Side-chain changes in a minibinder against 2-oxo-4-hydroxy-4-carboxy-5-ureidoimidazoline decarboxylase

The target was 2-oxo-4-hydroxy-4-carboxy-5-ureidoimidazoline decarboxylase from Gammaproteobacteria, with the sequence: MLITELNALQPQAAHSAFMQCCTANAWVVRMVAAMPYNNLVALTAQADISWQNLTEADYLQAFEGHPKIGDVSSLREKYRSTEKIAAGEQSGVNTATEQALSELKQLNDDYQEKFGFIFIVCATGKTATQMLAILVKRYANNRTEEIINAAEEQRKILQLRIEKMMAAAAPITPASNVKES

The first parent sequence was a 93-residue minibinder: GFERFLEIILEALMLFVPVDVEESDDGDEVRFTLPGLPLPVVVYIRLDGEDLVVVVYPASVDPDEVDIEHDGRILSPDEAFDYLFEQMLEYMR

A model of the two together, with the target as the first chain:
């Protein structure tokens, strides 16, 4: 989206666009109220200003997002009936990765029970093992520290989402369009 | 097999990203939607012998216009997991 296209949005459409970047209503309202934006630098600077002085309730609203939790049980039932295609129990994923994922699942549930919100991380190109190491370190914090850490991670996430939203006006060839491997 | 791979990748994605499973095909293929921002993406996965054909495309694209054979990556299950796990983190940032 071009900055001129963003500035031309009706208030409800602008609200929806910013909700895609962050689900804290207080942040979204501040972003809409600061329109129009002169350029991307002004937009991203305002995103940080709008993030300042939010309450814990606002942070928790950002952490919840618009979660649509997929139900893998339906997928399991559907593919169980195609025994000719997927009869084996092996995933083909290496054992160390599967083990790290099992530990991540358990510790992610423990994190949510301890802190009352989901694990928020802005991480680029990290393996399941690297993510486990991060979660172990973060789990050791007290709740007051961890809300601050999660809020900083959420701020990084909303900044990346704004950049992606503004870059989406140019046709980006997906990574799926690959040369023969 | 393929069922166990799907279980692993979907459980991994759901740890860090809200996943919207709006659409899945029968047989040796599946589609599901990641709430990628600013635009949701569809992940297509098809079994191809011991390998997988993986396509990631914008949810706005008509699935009938996706050229799976041209646009798809042929990956081992381990490679497909790493690719999708990395792509998920990229789209959620």
């Amino acid at each position: 989206m071009l900055i001129t296209e963003l500035n031309a949005l009706q208030p409800q459409a602008a609200h929806s666009a910013f909700m895609q970047c962050c689900t804290a209503n207080a942040w979204v309202v501040r972003m809409v109220a600061a329109m129009p934006y002169n350029n991307l630098v002004a937009l991203t600077a305002q995103a940080d200003i709008s993030w300042q002085n939010l309450t814990e309730a606002d942070y928790l609203q950002a952490f919840e997002g618009h979660p649509k939790i997929g139900d893998v049980s339906s997928l399991r039932e559907k593919y169980r009936s195609t025994e000719k295609i997927a009869a084996g129990e092996q995933s083909g994923v290496n054992t160390a990765t599967e083990q790290a994922l099992s530990e991540l699942k358990q510790l992610n549930d423990d994190y949510q029970e301890k802190f009352g919100f989901i694990f928020i991380v802005c991480a680029t190109g990290k393996t399941a093992t690297q993510m486990l190491a991060i979660l172990v370190k973060r789990y050791a914090n007290n709740r007051t520290e961890e809300i601050i850490n999660a809020a900083e991670e959420q701020r990084k996430i909303l900044q990346l989402r704004i950049e992606k939203m503004m870059a989406a006006a140019a046709p980006i060839t997906p990574a799926s369009n690959v040369k023969e491997s | 097999g393929f069922e166990r791979f799907l279980e692993i990748i979907l459980e991994a994605l759901m740890l860090f990203v809200p996943v919207d499973v709006e659409e899945s095909d029968d047989g040796d293929e599946v589609r599901f939607t990641l709430p990628g921002l600013p635009l949701p993406v569809v992940v297509y996965i098809r079994l191809d012998g011991e390998d997988l054909v993986v396509v990631v495309y914008p949810a706005s694209v008509d699935p009938d216009e996706v050229d799976i054979e041209h646009d798809g990556r042929i990956l081992s299950p381990d490679e497909a997991f790493d690719y999708l796990f990395e792509q998920m983190l990229e789209y959620m940032r």

All structures and outcomes described here were computed from models of the interface, and none was measured.

The first mutant combined E90F, in the binder's second helix, with R93I at its C terminus. E90 had made a backbone hydrogen bond to target K164, while R93 had bonded to target A123, T124 and K164. Our calculations indicated that the pair favored complex formation, and it became the parent sequence. In a shifted pose, F90 lay against target K164, and I93 met target C122, I157 and L160 while its backbone bonded to R161. Isoleucine plausibly suited this nonpolar patch, although neither change was tested alone.

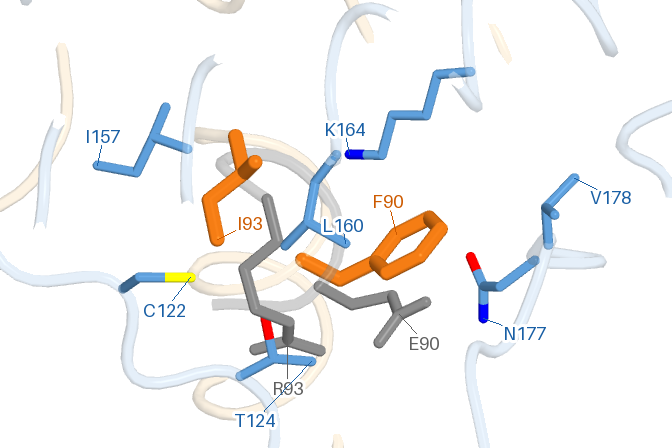
R93I and E90F near target C122, I157, L160 and K164, with old side chains gray, new ones orange and target residues blue. In every panel, a dashed line is a polar contact in that particular model; the discussion ignores those that don't recur across predictions.

F5Y, in the first helix, was paired with F81K, in the second. Both phenylalanines had touched target V93, and F81 also reached T97, L101 and A128. Relative to the parent sequence, the mutant was predicted to be far worse. It had no reliable placement, perhaps because lysine brought a charge into a hydrophobic contact.

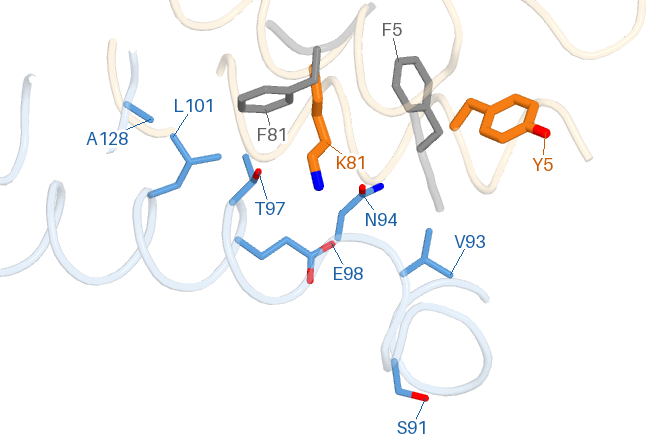
F81K and F5Y with target V93, T97, L101 and A128.

I8R changed a first-helix residue that had rested on target E98, and the accompanying P58K a fourth-strand residue that had grazed target I172. According to the structural model, the pair greatly decreased binding. The complex was too uncertain to show whether arginine could pair with the nearby glutamate.

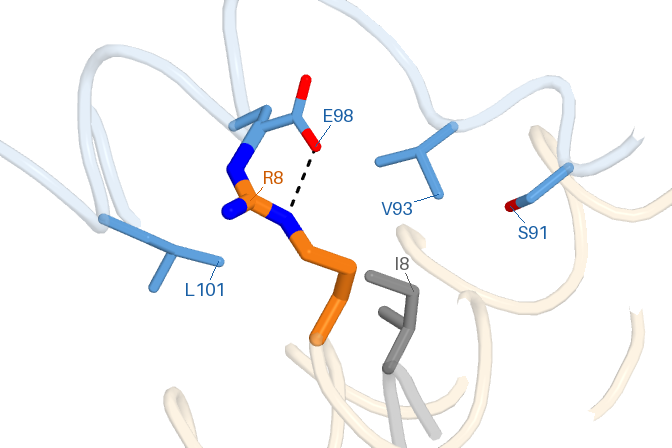
I8R with target S91, V93, E98 and L101.

E11D shortened a first-helix residue that had formed a salt bridge with target K105, while F81Y added a hydroxyl to the ring facing target V93 and L101. The predicted consequence for complex formation was a loss. No dependable pose emerged; aspartate may have lacked the reach, or the hydroxyl may have been costly to bury.

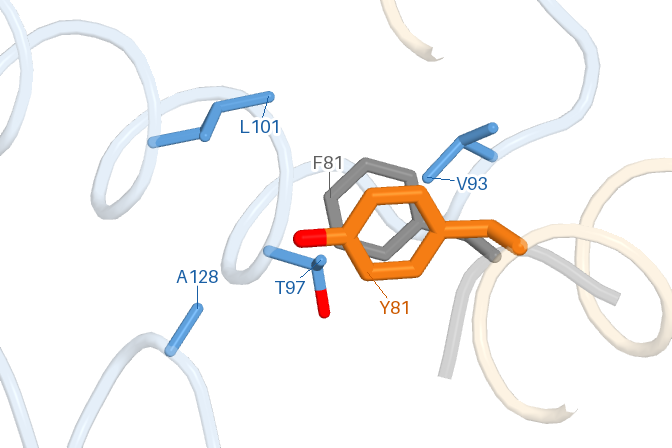
F81Y with target V93, T97, L101 and A128.

E7Y and E86Q altered the first and second helices, where E7 had brushed target T82 and E83, and E86 had contacted target G125. Our calculations indicated that the pair was roughly neutral, and it was not retained. Y7 met target Y79 and R80 and hydrogen-bonded to E83, while Q86 bonded to the target backbone at G125 and K126. However, the pose shifted and binder L89 lost target K126 and M131, possibly cancelling these gains.

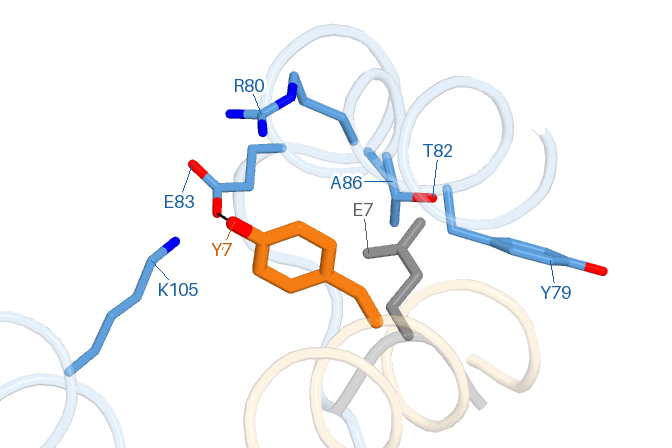
E7Y with target Y79, R80 and E83.

V17G removed a binder loop side chain that had leaned on target P67. The mutant ranked far below the parent sequence in the predictions. Its position on the target was unresolved, but glycine probably both gave up this contact and loosened the loop.

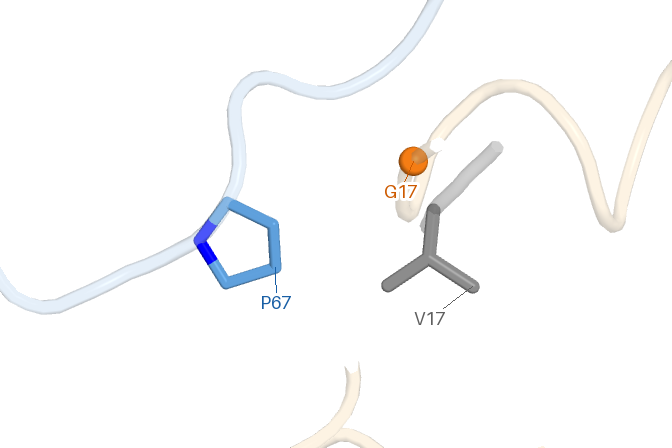
V17G laid onto the parent pose, with target P67.

E11W replaced the binder's salt-bridge partner for target K105, and E86L the residue beside target G125. According to the structural model, binding decreased sharply. No trustworthy contacts could be assigned. Loss of the charge pair would fit the result with E11D, although E86L may have contributed.

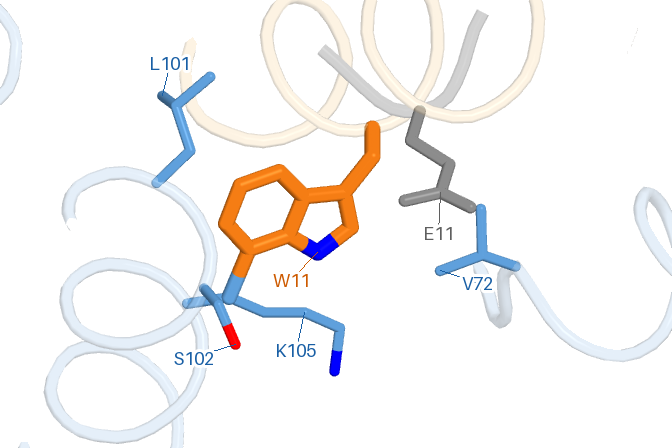
E11W with target V72, L101 and K105.

L10Q altered a first-helix leucine that had only skimmed target Y79. The computed effect on complex formation was a large loss, with no well-defined pose. So slight a contact did not explain this, and the leucine may instead have supported the binder's own fold.

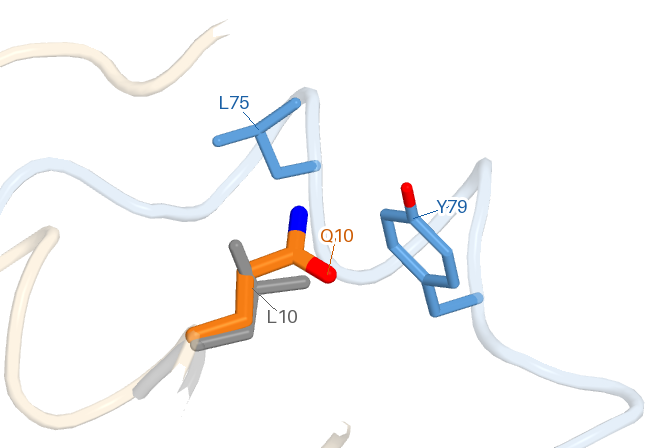
L10Q laid onto the parent pose, with target L75 and Y79.

R4M, in the first helix, came with L89Y, in the second. R4 had touched target Q90 and S91 and formed a salt bridge with E98, while L89 had contacted target K126 and M131. Our calculations indicated that the pair strongly disfavored complex formation. The binder could not be placed reliably, and either the missing charge or the bulkier ring could have been responsible.

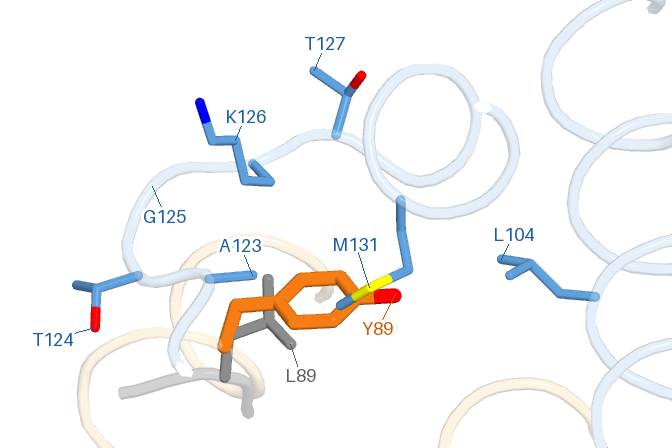
L89Y laid onto the parent pose, with target T124, K126 and M131.

A12M lengthened a first-helix side chain that had touched target L101. The mutant was predicted to be better than the parent sequence and replaced it. M12 kept that contact, and binder F85 gained one with target L104, suggesting that the flexible methionine filled spare hydrophobic space.

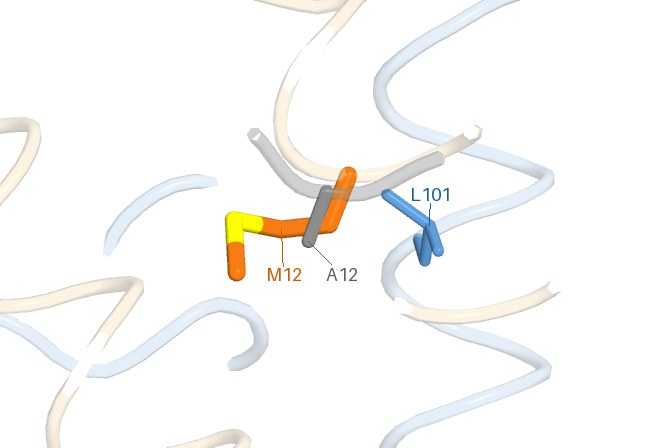
A12M with target L101.

F5Q put a polar amide where the binder's ring had covered target S91 and V93. According to the structural model, this greatly decreased binding, leaving no credible pose. Together with the earlier mutant containing F5Y, it suggested that this position needed a nonpolar side chain.

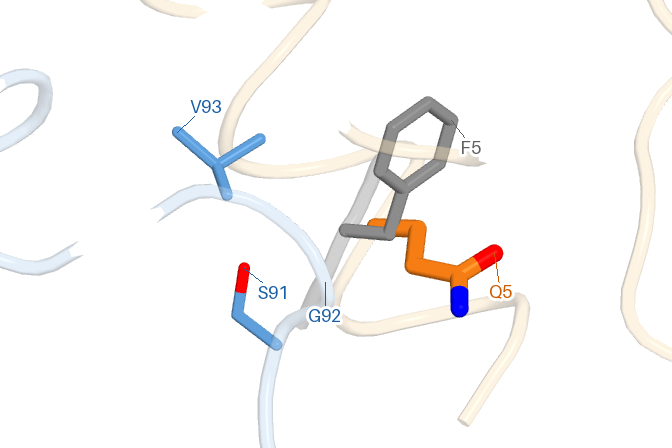
F5Q with target S91, G92 and V93.

I8K replaced the isoleucine against target E98, and Y83G removed a second-helix side chain with no consistent target contact. The predicted consequence was a large loss, and the arrangement of the complex was uncertain. As with I8R, a positive charge may have substituted poorly for nonpolar packing, but glycine could also have destabilized the helix.

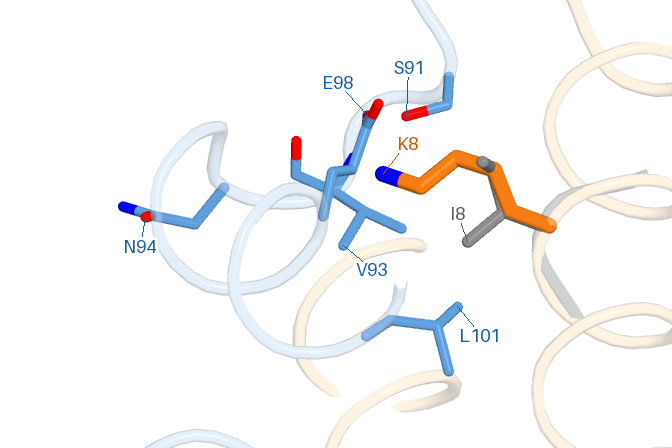
I8K laid onto the parent pose, with target V93, E98 and L101.

E3L, in the first helix, was combined with I93Q. E3 had lightly touched target Y79 and T82, and I93 had sat against target I157 and L160. Our calculations indicated that the pair disfavored complex formation. L3 reached target Y79 and A86, but Q93 left I157 and L160 for target C122, and binder F85 lost target L104. The lost hydrophobic packing probably outweighed the additions.

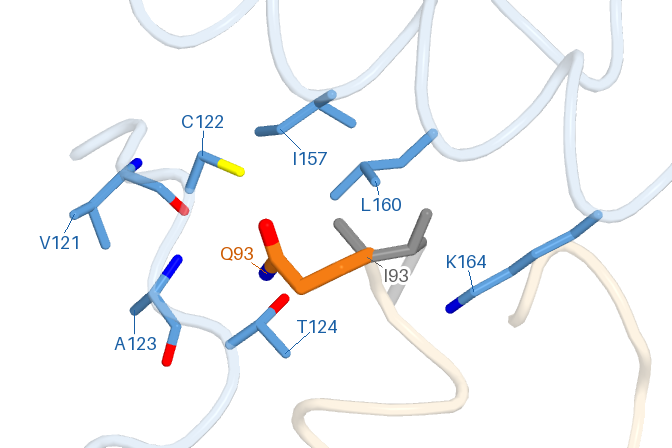
I93Q with target C122, I157, L160 and K164.

E23D shortened a first-strand residue that had hydrogen-bonded to target Y79, while V56Y enlarged a fourth-strand residue with no persistent target contact. Against the parent sequence, the prediction was worse. D23 only grazed target Y79 and K84, and Y56 gained no lasting contact. The missing bond offered one explanation, and crowding within the binder another.

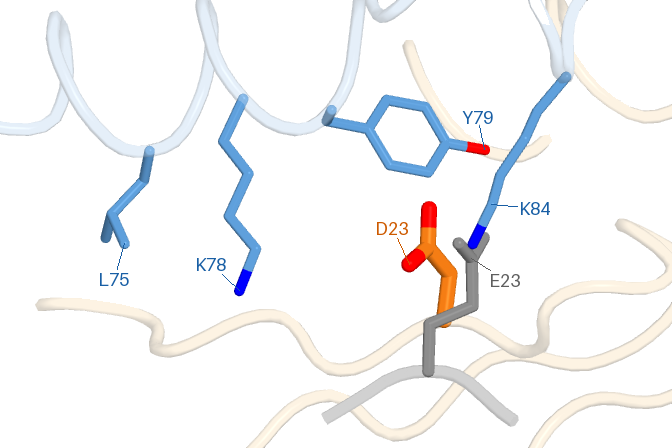
E23D with target Y79 and K84.

D71W changed a binder loop residue without a stable target contact, and F90E restored the starting glutamate where phenylalanine now only brushed target T124 and K164. According to the structural model, the pair increased binding, and both changes were kept. E90 rested on target T124, binder D78 gained a backbone hydrogen bond with target G92, and W71 found no steady partner. These contacts did not establish which change mattered.

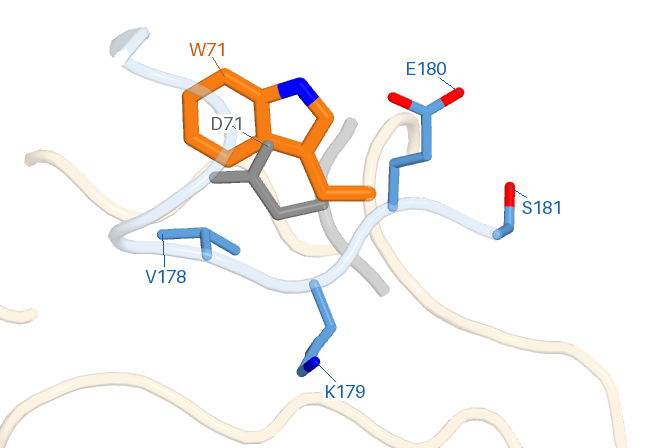
D71W with target V178, K179, E180 and S181.

The best design overall carried A12M, D71W and R93I. It was predicted to be far better than the start, with a confidently modelled interface, and its sequence was: GFERFLEIILEMLMLFVPVDVEESDDGDEVRFTLPGLPLPVVVYIRLDGEDLVVVVYPASVDPDEVDIEHWGRILSPDEAFDYLFEQMLEYMI

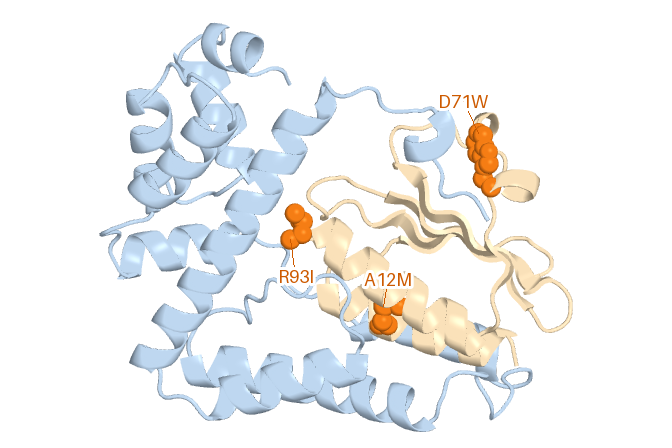
The final complex, with the target pale blue, the binder pale orange and side chains differing from the start as orange spheres.

The predictions favored a binder with hydrophobic side chains along both helices: F5, M12 and F81 against the target surface around V93 and L101, F85 and L89 against target M131, and the terminal I93 against target I157 and L160. Long charged residues accompanied them, with binder R4 pairing with target E98 and binder E11 with target R76 and K105, while binder E23 bonded to target Y79.

The clearest changes to avoid were glutamine at binder positions 5 and 10 and glycine at 17. Less certainly, because they came in pairs, the predictions disfavored positive charges at 8 and 81, tyrosine at 81 and 89, shorter acids at 11 and 23, and a polar residue at 93.